# Substitutions in a minibinder against a peroxiredoxin

The target is a peroxiredoxin from unclassified Candidatus Aminicenantes.

Target sequence: MAKKMVLALASSGVEKLTVGGIILSGAVAQDMEVKVFLLLGGAYAFRKDVADKIQDPGEAHYNKEELLNGFQRANVPYWLDYYKQAKELGNVTFLLCGTAGKIWISDKPEDFVDLVDEVCGIGEYISSIEEADFHIII

Starting binder sequence: SMADIEKMTLPELEKRLQEIIDIIVELVMNGGFTEKVKAEVRELLREARAIKARMEELEEEEAAAA

Every structure and binding outcome here is predicted by computation rather than measured.

## Mutant 1

Does changing the starting binder's isoleucine 24 to alanine, methionine 29 to arginine and phenylalanine 33 to serine impair binding?

Yes, predicted binding is severely impaired, so the starting design remains the current lead. Originally, binder Ile24 rests against target Ala29, Met29 against target Ile22 and Tyr82, and the loop residue Phe33 against target Pro77, Asp81, Tyr82 and Gln85. The mutant cannot be placed reliably. Lost hydrophobic packing is a plausible cause, though no single substitution can be blamed.

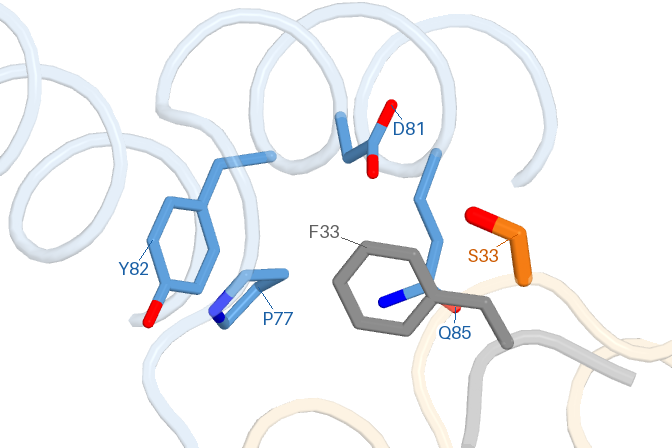
Phenylalanine 33 to serine, overlaid on the earlier pose, with the old side chain gray, the new one orange and target Pro77, Asp81, Tyr82 and Gln85 blue. Dashes in these pictures mark polar contacts in a single prediction; the text counts only contacts that most of the models share.

## Mutant 2

What is the expected outcome of changing valine 28 to leucine?

Predicted binding improves, and this becomes the current lead. Binder Val28, in helix 2, makes a backbone hydrogen bond to target Gln85. Leucine keeps that bond and adds packing against target Ser25, Val28 and Gln85. Its extra carbon probably lets it reach surface that valine leaves uncovered.

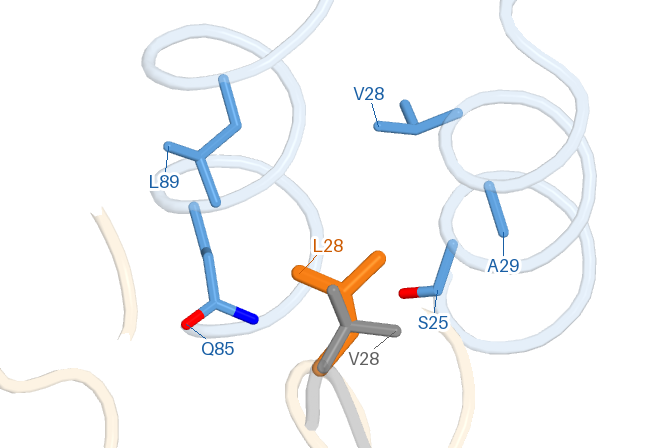
Valine 28 to leucine, beside target Ser25, Val28, Ala29, Gln85 and Leu89.

## Mutant 3

Does arginine 49 to isoleucine damage the interface?

Yes, modelled binding suffers greatly, and the substitution is dropped. Binder Arg49, in helix 3, lies against target Asp31 and forms a salt bridge with it. Isoleucine still touches the aspartate but cannot pair with its charge, suggesting that contact alone is insufficient here.

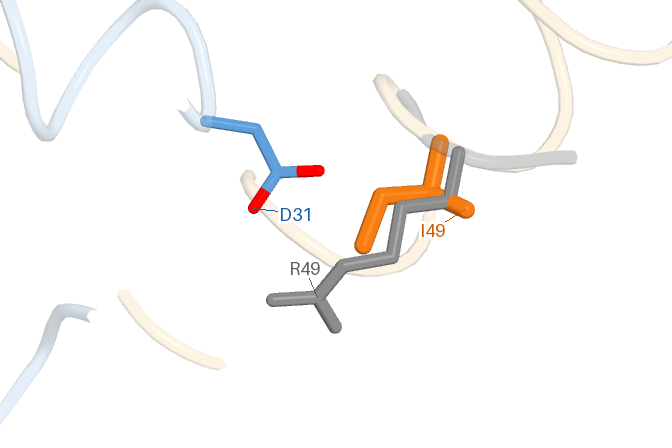
Arginine 49 to isoleucine, beside target Asp31.

## Mutant 4

With isoleucine 24 to phenylalanine, valine 25 to phenylalanine and arginine 42 to lysine, does the binder become less sticky?

Yes, it is predicted to be far less sticky, and the current lead stands. Binder Ile24 sits against target Ala29, which binder Val25 only grazes, while Arg42 forms a salt bridge with target Glu88 and touches Leu89. The mutant's bound arrangement is uncertain. Neighbouring aromatic rings may crowd helix 2 against the target, but their effect cannot be separated from the lysine's.

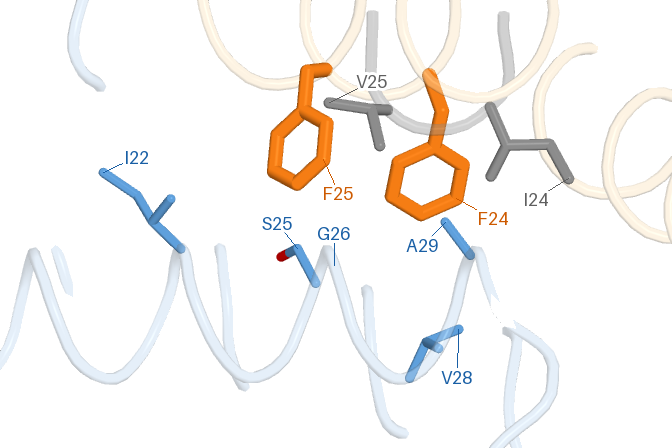
Isoleucine 24 and valine 25 each to phenylalanine, near target Ile22, Ser25, Gly26, Val28 and Ala29.

## Mutant 5

Is leucine 28 to tyrosine a favourable change?

No, it is computed to be strongly unfavourable, so leucine stays. Binder Leu28 fits against target Ser25, Val28 and Gln85, whereas the tyrosine mutant yields no dependable complex. A rigid ring tipped with a hydroxyl may be too large for this space.

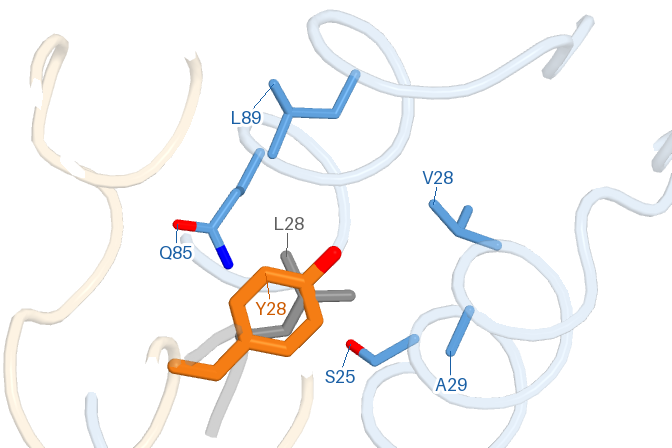
Leucine 28 to tyrosine, overlaid on the earlier pose beside target Ser25, Val28, Ala29, Gln85 and Leu89.

## Mutant 6

If the current lead acquires lysine 52 to tyrosine, which way does binding move?

Probably nowhere: the prediction is about flat, and lysine is retained. Both side chains donate a hydrogen bond from helix 3 to the backbone of target Gln30, so a charge seems unnecessary here. Elsewhere, binder Leu28 loses its contact with target Val28 and its backbone bond to Gln85, without an evident net cost.

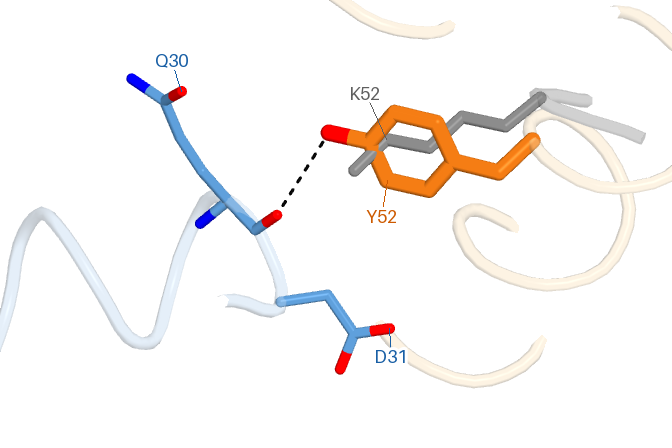
Lysine 52 to tyrosine, beside target Gln30 and Asp31.

## Mutant 7

Does isoleucine 21 to leucine impair binding?

Yes, predicted binding is impaired, so isoleucine stays. Either residue at this helix 2 position touches target Gln30, but in the mutant, binder Met29 loses contact with target Tyr82. Moving the side chain's branch point may shift how the helix sits, loosening packing farther along it.

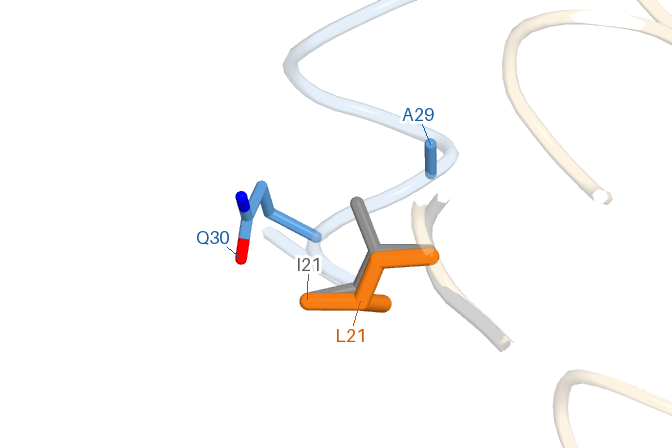
Isoleucine 21 to leucine, beside target Ala29 and Gln30.

## Mutant 8

What outcome is expected from combining isoleucine 21 to asparagine, leucine 28 to lysine and lysine 38 to tyrosine?

Predicted binding falls far below that of the current lead, which is kept. There, binder Ile21 meets target Gln30, Leu28 covers target Ser25, Val28 and Gln85, and Lys38 in helix 3 touches target Leu89 and pairs with Glu88. No trustworthy arrangement emerges for the mutant. Making hydrophobic positions polar and removing a salt bridge could each contribute.

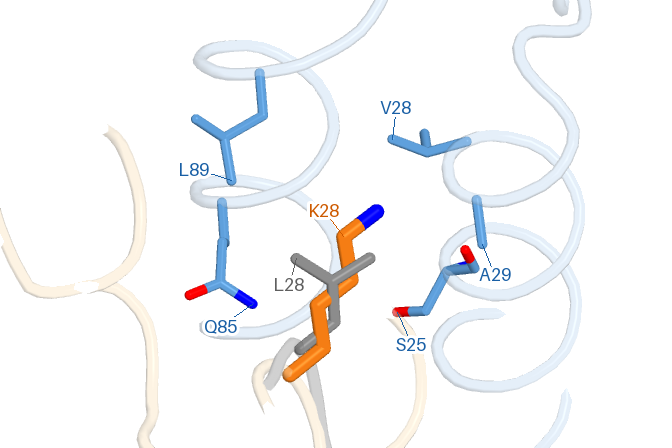
Leucine 28 to lysine, overlaid on the earlier pose near target Ser25, Val28, Ala29, Gln85 and Leu89.

## Mutant 9

Does lysine 52 to arginine damage the interface?

No, binding is expected to hold about level, and the current lead is unchanged. Like lysine and tyrosine, arginine hydrogen bonds to the backbone of target Gln30. This position appears to accept various long hydrogen bond donors.

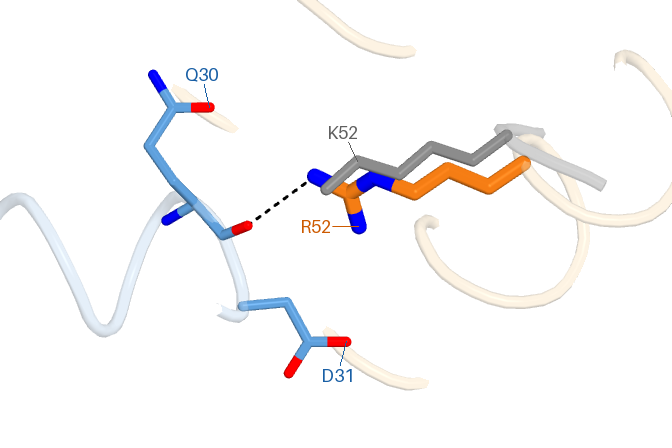
Lysine 52 to arginine, beside target Gln30 and Asp31.

## Mutant 10

With arginine 49 to asparagine, does the binder become less sticky?

Yes, much less sticky in the prediction, so arginine stays. Asparagine hydrogen bonds to target Asp31, but arginine's salt bridge and packing are gone. Together with the isoleucine result, this suggests that the position needs a positive charge with enough reach to meet the aspartate.

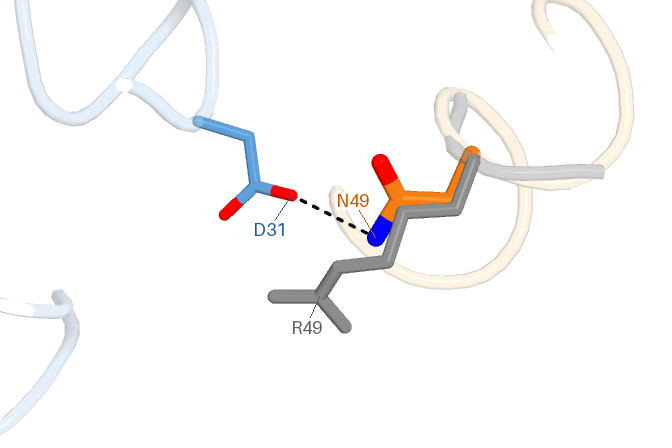
Arginine 49 to asparagine, beside target Asp31.

## Mutant 11

Is valine 41 to glutamate favourable for binding?

No, it is predicted to be highly unfavourable and is discarded. Binder Val41, in helix 3, makes a hydrophobic contact with target Leu89. With glutamate, the binder has no well-defined placement, possibly because pressing a carboxylate against leucine strips away water without supplying a polar partner.

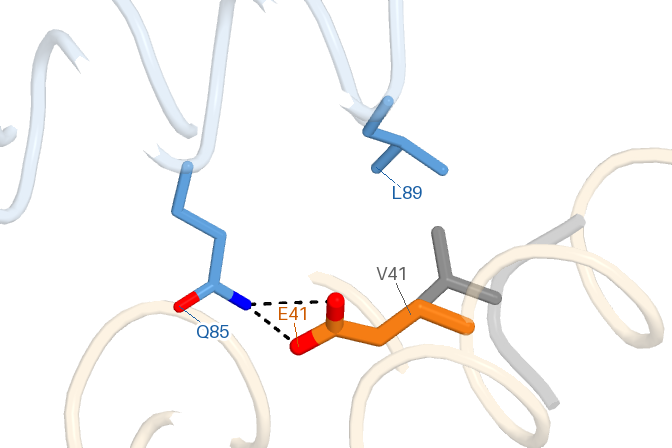
Valine 41 to glutamate, beside target Gln85 and Leu89.

## Mutant 12

If the current lead acquires leucine 28 to asparagine, which way does binding move?

Sharply downward, according to the prediction, so leucine remains. Binder Leu28 nestles against target Ser25, Val28 and Gln85, while the mutant's geometry is too uncertain to assign contacts. Asparagine resembles leucine in shape but is polar, which suggests that hydrophobicity matters here as well as size.

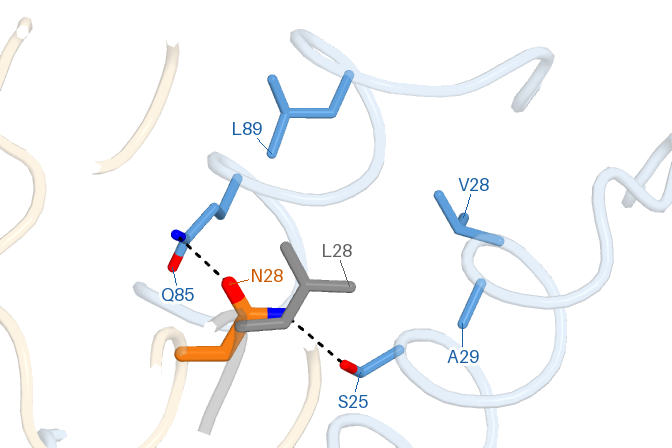
Leucine 28 to asparagine, beside target Ser25, Val28, Ala29, Gln85 and Leu89.

## Mutant 13

Does combining glutamate 26 to aspartate, alanine 48 to leucine and lysine 52 to arginine impair binding?

No, it improves predicted binding, and all three substitutions enter the current lead. Binder position 26, in helix 2, has no persistent target contact before or after. In helix 3, Leu48 brushes target Ala29 and Asp31, where alanine makes no lasting contact, and binder Arg52 preserves the bond to the backbone of target Gln30. These small differences do not clearly explain the gain. Arg52 alone is about neutral, and neither other substitution is tested separately.

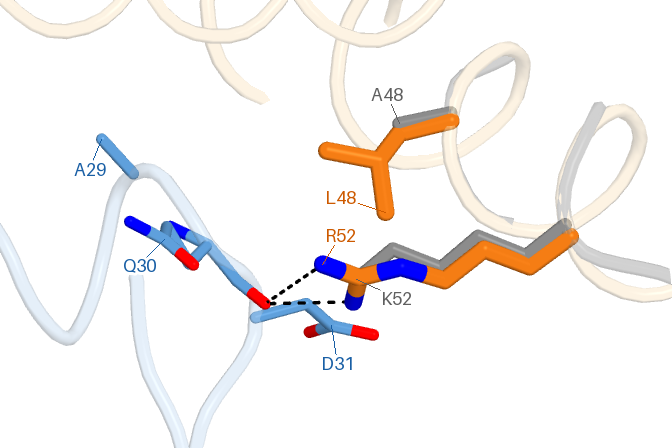
Lysine 52 to arginine and alanine 48 to leucine, near target Ala29, Gln30 and Asp31.

## Mutant 14

What is the expected outcome of changing methionine 29 to leucine?

Computed binding improves, making this the current lead. At this helix 2 position, both residues lie against target Ile22 and Tyr82, so the contacts alone do not account for the difference. Leucine is less flexible and may give up less freedom on settling into the same hydrophobic patch.

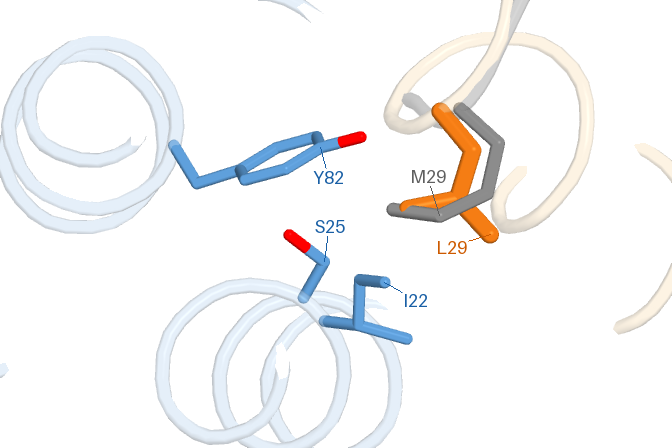
Methionine 29 to leucine, beside target Ile22, Ser25 and Tyr82.

## Mutant 15

In this updated binder, does leucine 28 to asparagine damage the interface?

Yes, predicted binding again suffers greatly, and leucine is kept. Binder Leu28 now touches target Ser25, Val28, Ala29 and Gln85. Asparagine loses that packing, although it keeps the backbone bond to target Gln85 and adds a hydrogen bond to the backbone of Ser25. Binder Phe33 also shifts from target Pro77 and Asp81 toward Glu88 and Leu89, and binder Glu35 no longer sits near the like charge of target Glu88. Neither the new bond nor that relief seems to repay the lost packing.

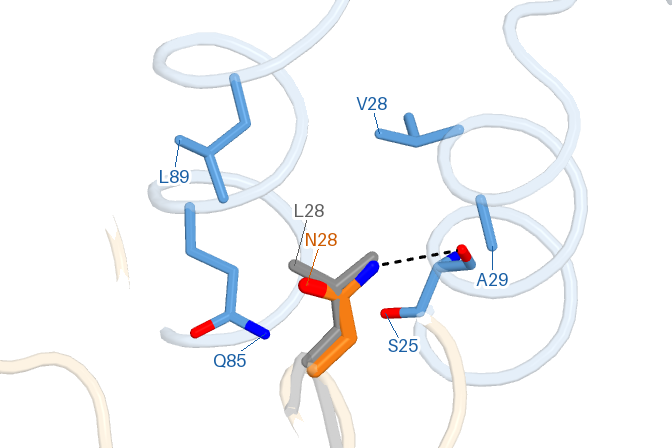
Leucine 28 to asparagine, near target Ser25, Val28, Ala29, Gln85 and Leu89.

## Mutant 16

With isoleucine 24 to glutamate, phenylalanine 33 to tryptophan and lysine 38 to arginine, does the binder become less sticky?

Yes, it is modelled as less sticky, and the current lead stands. Binder Glu24 still touches target Ala29, and Trp33 keeps phenylalanine's partners. Binder Arg38 retains the salt bridge to target Glu88 and adds contact with Gln85, while binder Leu28 loses touch with target Val28. That loss, or a charge beside the target's nonpolar Ala29, could be responsible, but the substitutions' effects cannot be separated.

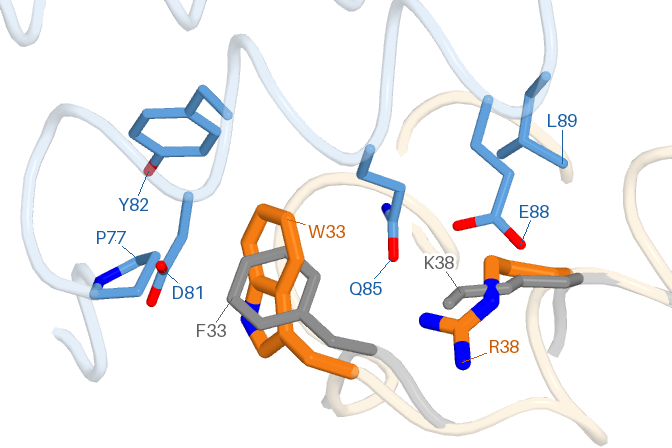
Phenylalanine 33 to tryptophan and lysine 38 to arginine, near target Pro77, Asp81, Tyr82, Gln85, Glu88 and Leu89.

## What this target wants from a binder

The best design is mutant 14, which has a confidently modelled interface and far better predicted binding than the start. It carries glutamate 26 to aspartate, valine 28 to leucine, methionine 29 to leucine, alanine 48 to leucine and lysine 52 to arginine.

Final binder sequence: SMADIEKMTLPELEKRLQEIIDIIVDLLLNGGFTEKVKAEVRELLRELRAIRARMEELEEEEAAAA

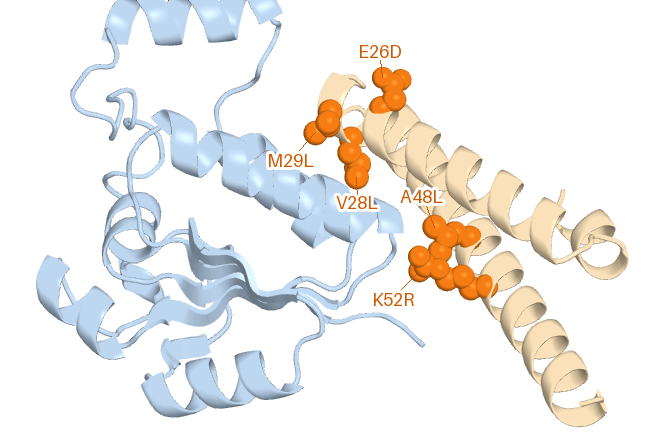
The final complex, with the target pale blue, the binder pale orange and side chains that differ from the start as orange spheres.

The predictions favour medium-sized aliphatic side chains along binder helix 2: Leu28 against target Ser25, Val28, Ala29 and Gln85, Leu29 against target Ile22 and Tyr82, and Ile21 against target Gln30. Binder Ile24 and the aromatic Phe33 extend this packing, though both are changed only in combination.

On helix 3, they favour nonpolar Val41 against target Leu89 and positively charged Arg49 paired with target Asp31, which binder Leu45 also touches. Binder Lys38 and Arg42 supply salt bridges to target Glu88, although their separate value is untested. Binder position 52 tolerates different hydrogen bond donors to the backbone of target Gln30.

The predictions argue against a polar or bulky aromatic residue at binder position 28, a negative charge at 41, a neutral residue at 49 and even the conservative change to leucine at 21. At positions 28 and 49, a new hydrogen bond is not expected to make up for lost packing or a lost salt bridge.